# Fitting an antibody Fv to QuuD

The site on QuuD, a prophage antitermination protein Q homolog from Escherichia coli, mixes methionines and aromatic rings with acidic and basic side chains. A binder has to cover the greasy patches while finding partners for the polar groups it takes out of water.

Target sequence: MRDIQMVLERWGAWAANNHEDVTWSSIAAGFKGLITSKVKSRPQCCDDDAMIICGCMARLKKNNSDLHDLLVDYYVVGMTFMSLAGKHCCSDGYIGKRLQKAEGIIEGMLMALDIRLEMDIVVNNSN

Starting Fv: VH: QITLKESGPTLVKPTQTLTLTCTFSGFSLSEPRMQVSWIRQPPGKALEWLASIDDFDSKFYNPSLKSRLTVTKDTSKNQVVLTMTNMDPVDTATYYCARKHRPTFNYWGQGTLVTVSS VL: DIQMTQSPSSLSTSVGDRVTITCRASQDIDDNLAWYQQKPGKAPKLLIYDADTLQSGVASRFSGSGSGTDFTFTISSLQPEDVATYFCQQMDRTPYTFGQGTKLEIK

Here is the predicted structure of the unmutated complex.
Amino acid sequence: MRDIQMVLERWGAWAANNHEDVTWSSIAAGFKGLITSKVKSRPQCCDDDAMIICGCMARLKKNNSDLHDLLVDYYVVGMTFMSLAGKHCCSDGYIGKRLQKAEGIIEGMLMALDIRLEMDIVVNNSN
Amino acid sequence: QITLKESGPTLVKPTQTLTLTCTFSGFSLSEPRMQVSWIRQPPGKALEWLASIDDFDSKFYNPSLKSRLTVTKDTSKNQVVLTMTNMDPVDTATYYCARKHRPTFNYWGQGTLVTVSS
Amino acid sequence: DIQMTQSPSSLSTSVGDRVTITCRASQDIDDNLAWYQQKPGKAPKLLIYDADTLQSGVASRFSGSGSGTDFTFTISSLQPEDVATYFCQQMDRTPYTFGQGTKLEIK
């Protein structure tokens, strides 16, 4: 079974270091230099896996840009639930639910297309 | 290994300002979504969240105490500092720092008892 | 502010017994609730988050359930090392608030 949070964490690190290939939210655009410096040491996925996830992210953006932006803010920018709750004038609990929904949509896309990632082996072996 | 440790005075007089330092290891506030919080526990009473600071230097305060609290960090030293002004005997408590990470306080320091009396 | 009310305030029972502690939130917090164990002179230890998810390294005799406003914490078979104060915390919104605690003792 895939650990979608670990997949998105590794993709987020890749996206932060390859920001010209990733659509940024307006908040993320303001933090680009700071984000890159924070995430340089984070484990990244390979380029092939990243391009697959970027495709899923592009589909998500087309169908629900708010959830797309939430995944970028959380996994690429690295915002906390408290910061996101403040940004959106809502509760931490609401942010958590929205994030889980967005994660589930990406996982569902990967399942429906029978996609296998290189990082699936790395994530499983790290466990 | 993630650890946190509180340091500062154990006895403070009424009206004085309390300054506590949390020194931690095993993580850094330069890492994404890392957050350190201050929580206190008066003897025999419920825990009370005081303040949090995250990796973007965003600061969050309990509204009932906000006018008395300041939280700051020094990322290079792995330290977070809480300042609480105008101390009163009712502020006698054990003060903890804790790491918050989605969605819970999963690592706590040992706590430091601060007694406020003349 | 969300008020968290625990019941009972104290409980004395025997090794091997099932222990049940309840927590009520003054408003809907969905499943955004944590349970902590605190032994005398020690920092709190997280046992359960998201109402029913066991923290890594925590014994399986501990469990939680509930959503909305009513939550239950259970120790399936009390062990001597479980003597402690137990309390809930809502993590739905700031200020994060805690229950007053349940002091658990062995007869």

Binder residues carry the prefix VH or VL, and all others belong to the target. Numbering is sequential along each chain. All structures and outcomes come from comparing computed models, and none is measured.

## Step 1: VH F56L

Problem: VH Phe56 rests against Leu34, Lys38, Val77 and Gly78. Does leucine give QuuD a stronger predicted partner than the starting design?

Solution: No, an equivalent one, so the start remains the running best. Leucine touches Lys38 and Met79, suggesting that the ring is dispensable.

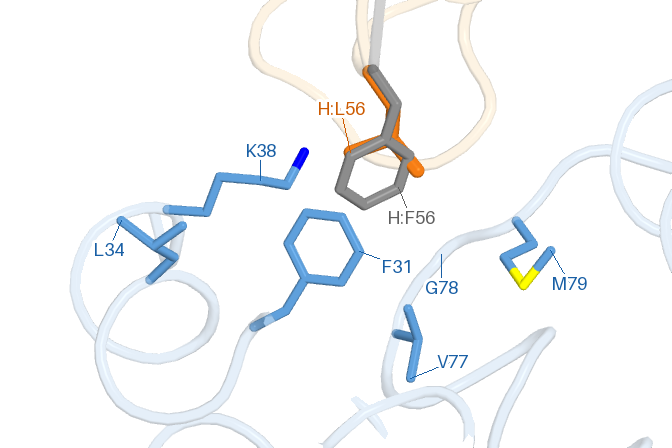
VH F56L near Leu34, Lys38 and Met79, with the old side chain gray, the new one orange and target residues blue. In every panel, a dashed line is a polar contact in that particular model; the discussion ignores those that don't recur across predictions.

## Step 2: VH R33Q, K100I, T104L and VL M91Y

Problem: VH Arg33 forms a salt bridge with Glu9, hydrogen-bonds to the backbone of Tyr74 and Gly78, and lies against Met79 and Thr80. VH Lys100 and VL Met91 graze Asp92, while VH Thr104 has no lasting contact. Is predicted binding lower or higher after these mutations?

Solution: Neither, and they are set aside. VH Gln33 hydrogen-bonds to Arg42 and the backbone of Tyr74 and Met79, perhaps offsetting the lost salt bridge. The other new residues make little or no contact.

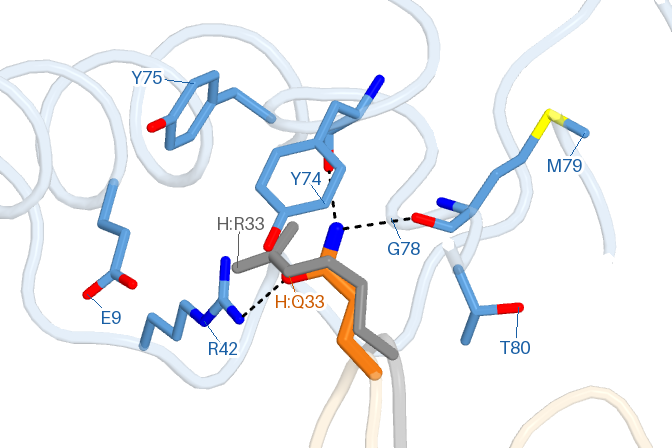
VH R33Q near Glu9, Arg42, Tyr74 and Met79.

## Step 3: VH R102F

Problem: VH Arg102 leans on Phe81 and pairs with Glu103. Should you prioritize phenylalanine here?

Solution: No, predicted binding falls sharply. The model cannot place the binder reliably, so the cause is uncertain: the lost charge, the rigid ring or both may be responsible.

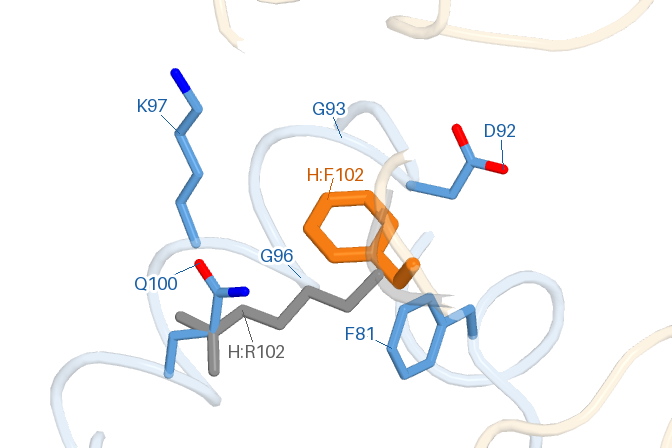
VH R102F near Phe81, Asp92 and Lys97, with the old binder laid onto the new pose.

## Step 4: VH R33Q

Problem: VH Arg33, the partner of Glu9, now changes alone. Does glutamine give QuuD a stronger predicted partner than the running best?

Solution: No, a far weaker one, with no dependable placement on the target. The accompanying mutations in step 2 apparently compensate for this change, though which of them does so is unknown.

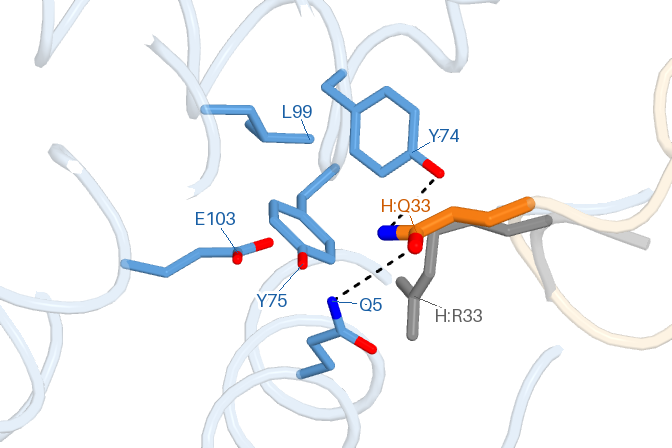
VH R33Q near Gln5, Tyr74 and Glu103, with the old binder laid onto the new pose.

## Step 5: VH K100V

Problem: VH Lys100, in CDR-H3, only brushes Asp92. Is predicted binding lower or higher with valine?

Solution: Higher, and this becomes the running best. Valine makes no steady contact, while Met82 trades VH Trp49 for VL Thr94 as a neighbor. The contacts explain little, but removing a poorly paired charge may help.

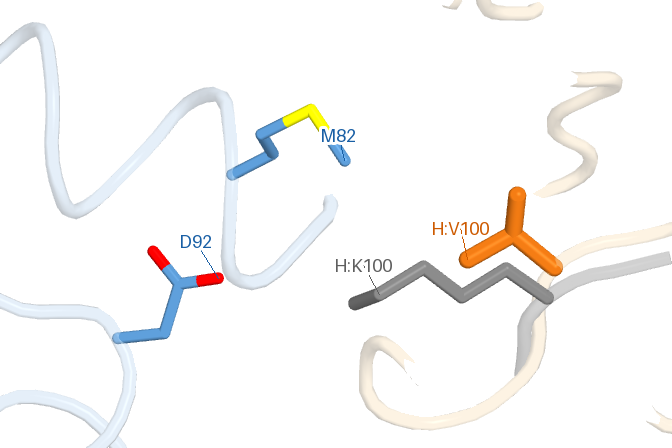
VH K100V near Met82 and Asp92.

## Step 6: VL R93D

Problem: VL Arg93, in CDR-L3, sits against Ser91. Should you prioritize reversing its charge?

Solution: There is no particular reason to, as predicted binding is unchanged. Aspartate also meets Ser91, so that contact seems not to require arginine.

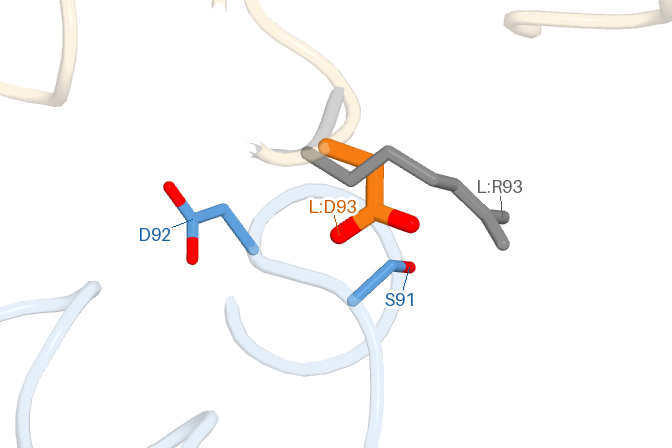
VL R93D near the target's Ser91 and Asp92.

## Step 7: VH M34E, F56L, P103S and VL M91H

Problem: VH Phe56 now touches Phe31, Leu34, Lys38 and Val77, and VH Pro103 meets Phe81 and Asp92. VL Met91 skims Asp92, and VH Met34 has no stable contact. Does this set give QuuD a stronger predicted partner?

Solution: Yes, and all four mutations enter the running best. VH Ser103 hydrogen-bonds to Asp92, VH Leu56 rests on Met79, and the other two make little or no contact. A hydroxyl suits a carboxylate, which may explain the gain, but no mutation can be credited alone.

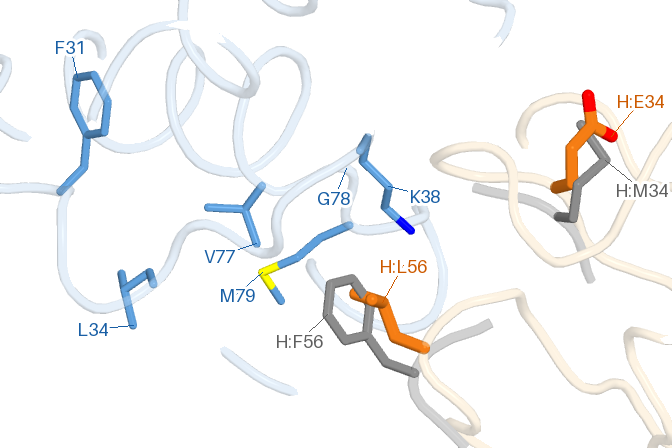
VH F56L and M34E, with the target's Phe31, Leu34, Lys38 and Met79.

## Step 8: VH R33G

Problem: VH Arg33 still pairs with Glu9 and covers Tyr74, close to the positive Arg42. Is predicted binding lower or higher with glycine?

Solution: Neither, so arginine stays. Glycine keeps the backbone hydrogen bond to Gly78, and VH Arg102 gains one to Tyr74. Relief from Arg42 repulsion may help, and this background may depend less on arginine than that of step 4.

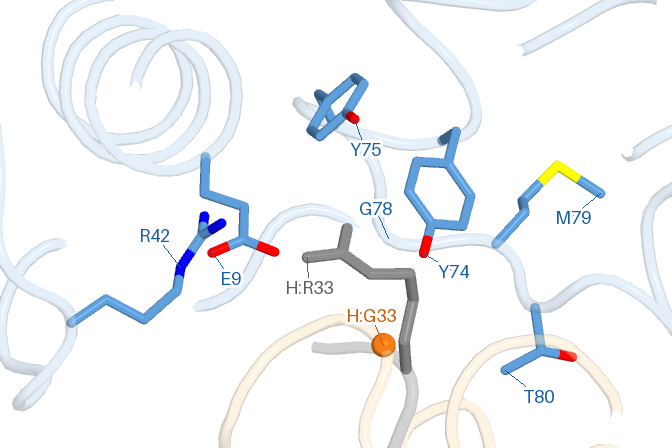
VH R33G near Glu9, Arg42, Tyr74 and Gly78.

## Step 9: VL R93D

Problem: VL Arg93 still contacts Ser91. Should you prioritize aspartate in the present running best?

Solution: No, predicted binding falls. Aspartate keeps that contact but lies near the target's Asp92. This closeness of like charges, not seen in step 6, plausibly explains the different result.

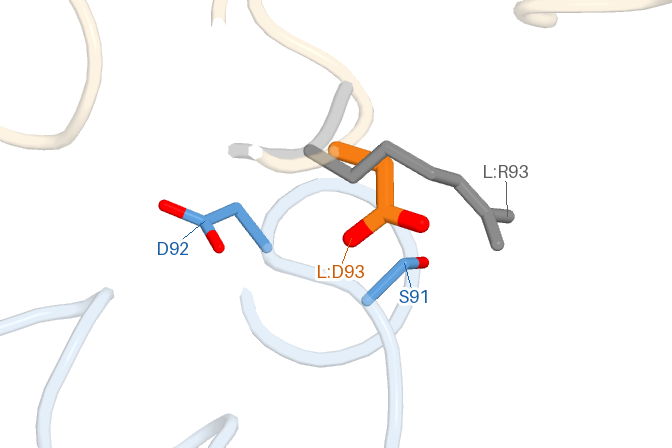
VL R93D beside the target's Ser91 and Asp92.

## Step 10: VH R33I, E34M, Q35E and F105L

Problem: VH Arg33 pairs with Glu9, and VH Gln35 lies against Thr80 and Met82. VH Glu34 and VH Phe105 lack steady contacts. Does changing all four give QuuD a stronger predicted partner?

Solution: No, an equivalent one, which is not kept. VH Ile33 loses Glu9 but holds Tyr74 and Gly78, VH Glu35 retains both neighbors, and the others hardly engage. The preserved packing may be enough.

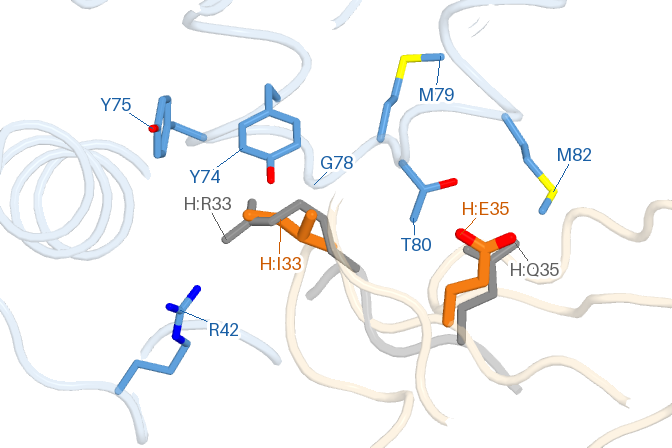
VH R33I and Q35E near Tyr74, Gly78, Thr80 and Met82.

## Step 11: VH D55N

Problem: VH Asp55, in CDR-H2, forms a salt bridge with Lys38. Is predicted binding lower or higher with asparagine?

Solution: Higher, giving a new running best. Asparagine hydrogen-bonds to the Gly78 backbone, and VH Arg102 regains its salt bridge with Glu103. Unlike a carboxylate, an amide can donate a hydrogen bond, which may be worth more here than pairing with a flexible lysine.

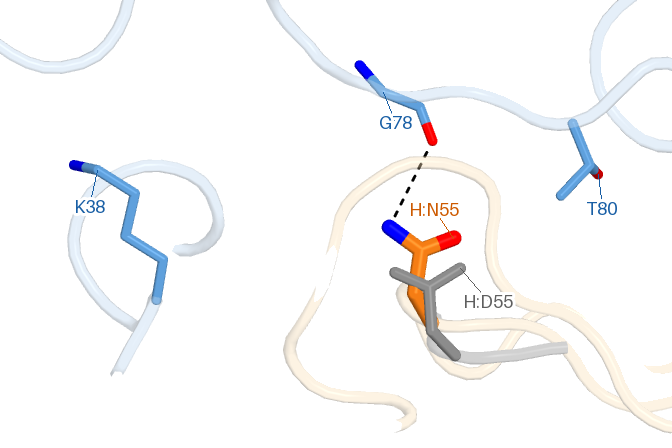
VH D55N near Lys38, Gly78 and Thr80.

## Step 12: VH L56V

Problem: VH Leu56 rests on Met79. Should you prioritize the shorter valine?

Solution: Nothing argues for it, as predicted binding holds level. Valine leaves Met79 and just reaches Ser83, suggesting that this packing contributes little.

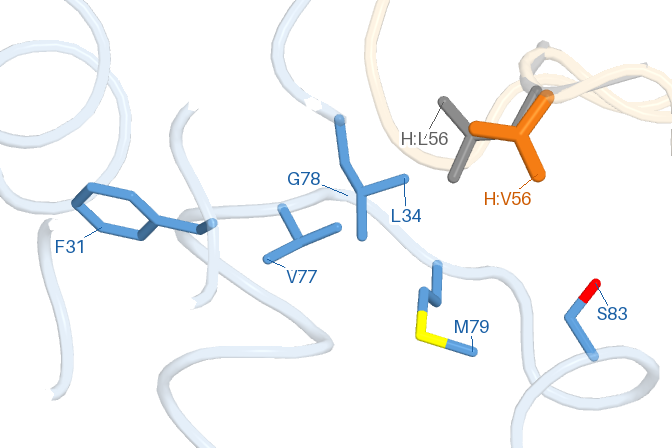
VH L56V near Met79 and Ser83.

## Step 13: VH P32N

Problem: VH Pro32, in CDR-H1, grazes Gly78. Does asparagine give QuuD a stronger predicted partner?

Solution: No, a comparable one, and proline stays. Asparagine sits more fully against Gly78, while VH Trp49 loses Met82 and VH Arg102 loses its Glu103 salt bridge. These shifts may be minor or may cancel.

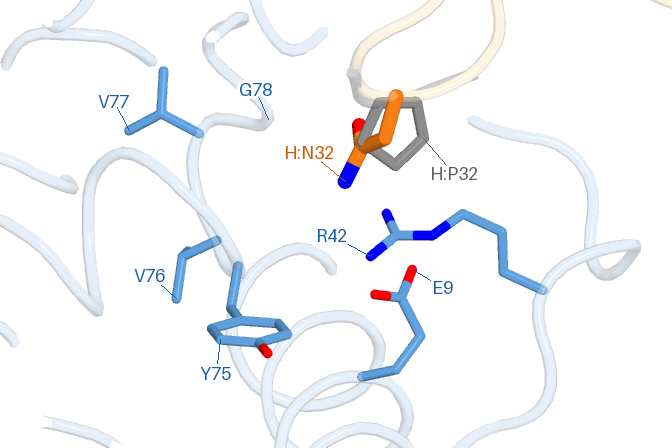
VH P32N near Arg42, Val77 and Gly78.

## Step 14: VH Q35Y

Problem: VH Gln35 fits against Thr80 and Met82. Is predicted binding lower or higher with tyrosine?

Solution: Lower. Tyrosine touches the same pair, but VH Arg33 loses its Glu9 salt bridge, VH Phe60 leaves Ser83, and VH Ser103 loses its hydrogen bond to Asp92. The bulky ring probably nudges the interface out of alignment.

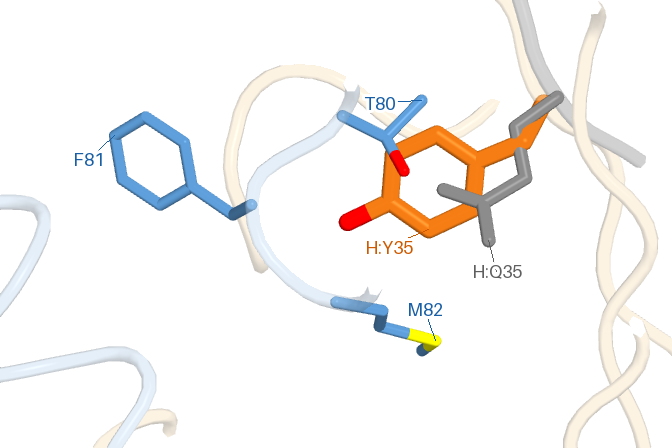
VH Q35Y near Thr80, Phe81 and Met82.

## Step 15: VH Q35E

Problem: Should you prioritize glutamate in place of VH Gln35, beside Thr80 and Met82?

Solution: Not especially, since predicted binding is about the same. Glutamate keeps both contacts and resembles glutamine in shape, so size seems to matter more here than charge.

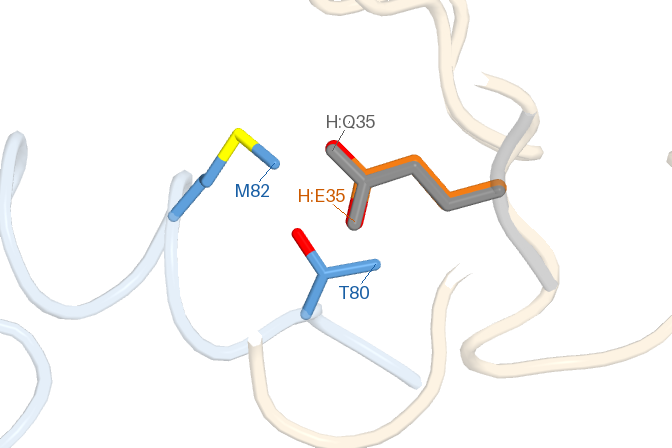
VH Q35E near Thr80 and Met82.

## Step 16: VH V100W

Problem: VH Val100 now lightly touches Met82. Does tryptophan give QuuD a stronger predicted partner?

Solution: No, a slightly weaker one. Tryptophan presses against Met82, but the hydrogen bond from VH Ser103 to Asp92 disappears. The extra bulk may disturb CDR-H3.

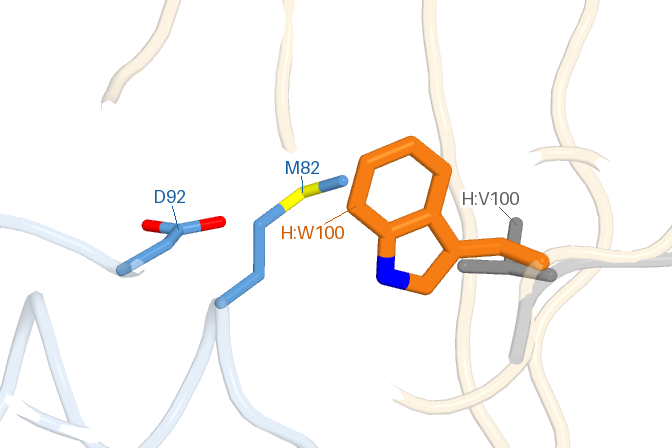
VH V100W near Met82 and Asp92.

## Step 17: VL D92S

Problem: VL Asp92 hydrogen-bonds, backbone to backbone, with the target's Asp92 and Gly93. Is predicted binding lower or higher with serine?

Solution: Essentially the same, so aspartate stays. Serine preserves those bonds, presumably because they do not use the side chain.

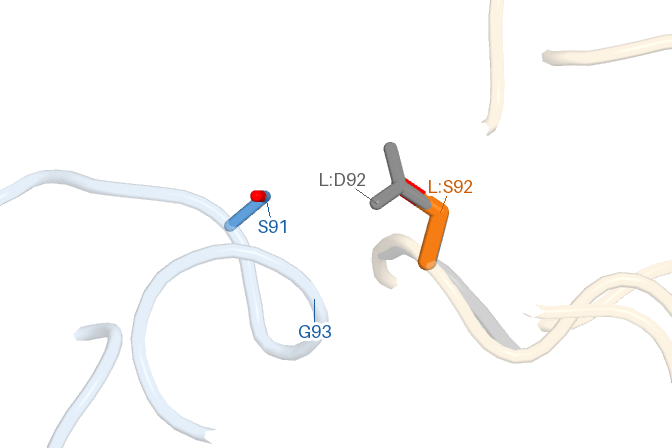
VL D92S near Ser91 and Gly93.

## Step 18: VH R33M, Q35E, L56F and VL R93S

Problem: VH Arg33 pairs with Glu9, VH Gln35 meets Thr80 and Met82, VH Leu56 touches Met79, and VL Arg93 touches Ser91. Should you prioritize this combination?

Solution: No, predicted binding falls. VH Met33 keeps Tyr74 and Gly78 but loses Glu9, and VL Ser93 scarcely reaches Ser91. VH Glu35 holds its contacts, while VH Phe56 adds Phe31, Leu34 and Val77. Removing two arginines and adding an acid may suit the site's carboxylates poorly, though the effects cannot be separated.

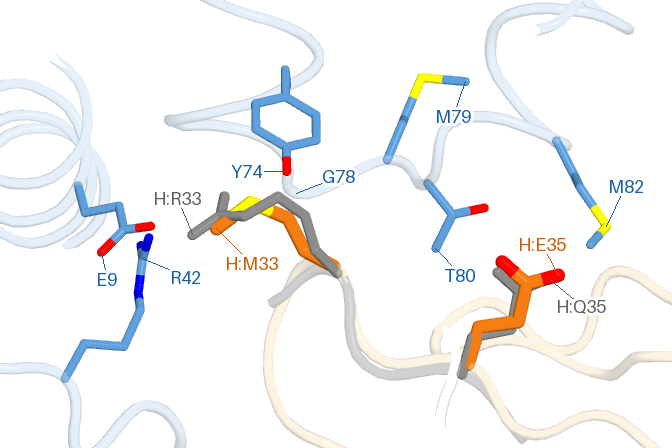
VH R33M and Q35E near Glu9, Tyr74, Thr80 and Met82.

## The overall best

The design from step 11 ranks best, with far better predicted binding than the start and a confidently modelled interface. It carries VH M34E, D55N, F56L, K100V and P103S, plus VL M91H.

Final Fv: VH: QITLKESGPTLVKPTQTLTLTCTFSGFSLSEPREQVSWIRQPPGKALEWLASIDNLDSKFYNPSLKSRLTVTKDTSKNQVVLTMTNMDPVDTATYYCARVHRSTFNYWGQGTLVTVSS VL: DIQMTQSPSSLSTSVGDRVTITCRASQDIDDNLAWYQQKPGKAPKLLIYDADTLQSGVASRFSGSGSGTDFTFTISSLQPEDVATYFCQQHDRTPYTFGQGTKLEIK

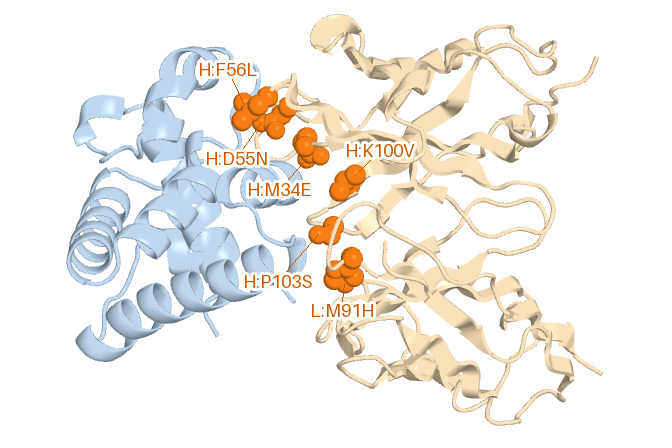
The final complex, with QuuD pale blue, the binder pale orange and side chains that differ from the start as orange spheres.

## What QuuD wants from a binder

The predictions favor a largely aromatic cradle for Met82, built from VH Trp49, VH Phe60 and VL Tyr96 with smaller neighbors. Around it they favor short hydrogen-bonding side chains: VH Asp54 for Thr80 and Ser83, VH Asn55 for the Gly78 backbone, and VH Ser103 for Asp92. Of these residues, only the asparagine is tested alone.

The models also favor arginine at VH 102, against Phe81 and Glu103, and a compact nonpolar residue at VH 100. Arginine is the safest choice at VH 33, although some backgrounds tolerate its loss. VH 35 suits a side chain of glutamine's size, while VH 56 accepts several hydrophobic ones.

They argue against phenylalanine at VH 102, tyrosine at VH 35 and, more mildly, tryptophan at VH 100. An acid at VL 93 is also best avoided, since it can land beside the target's Asp92.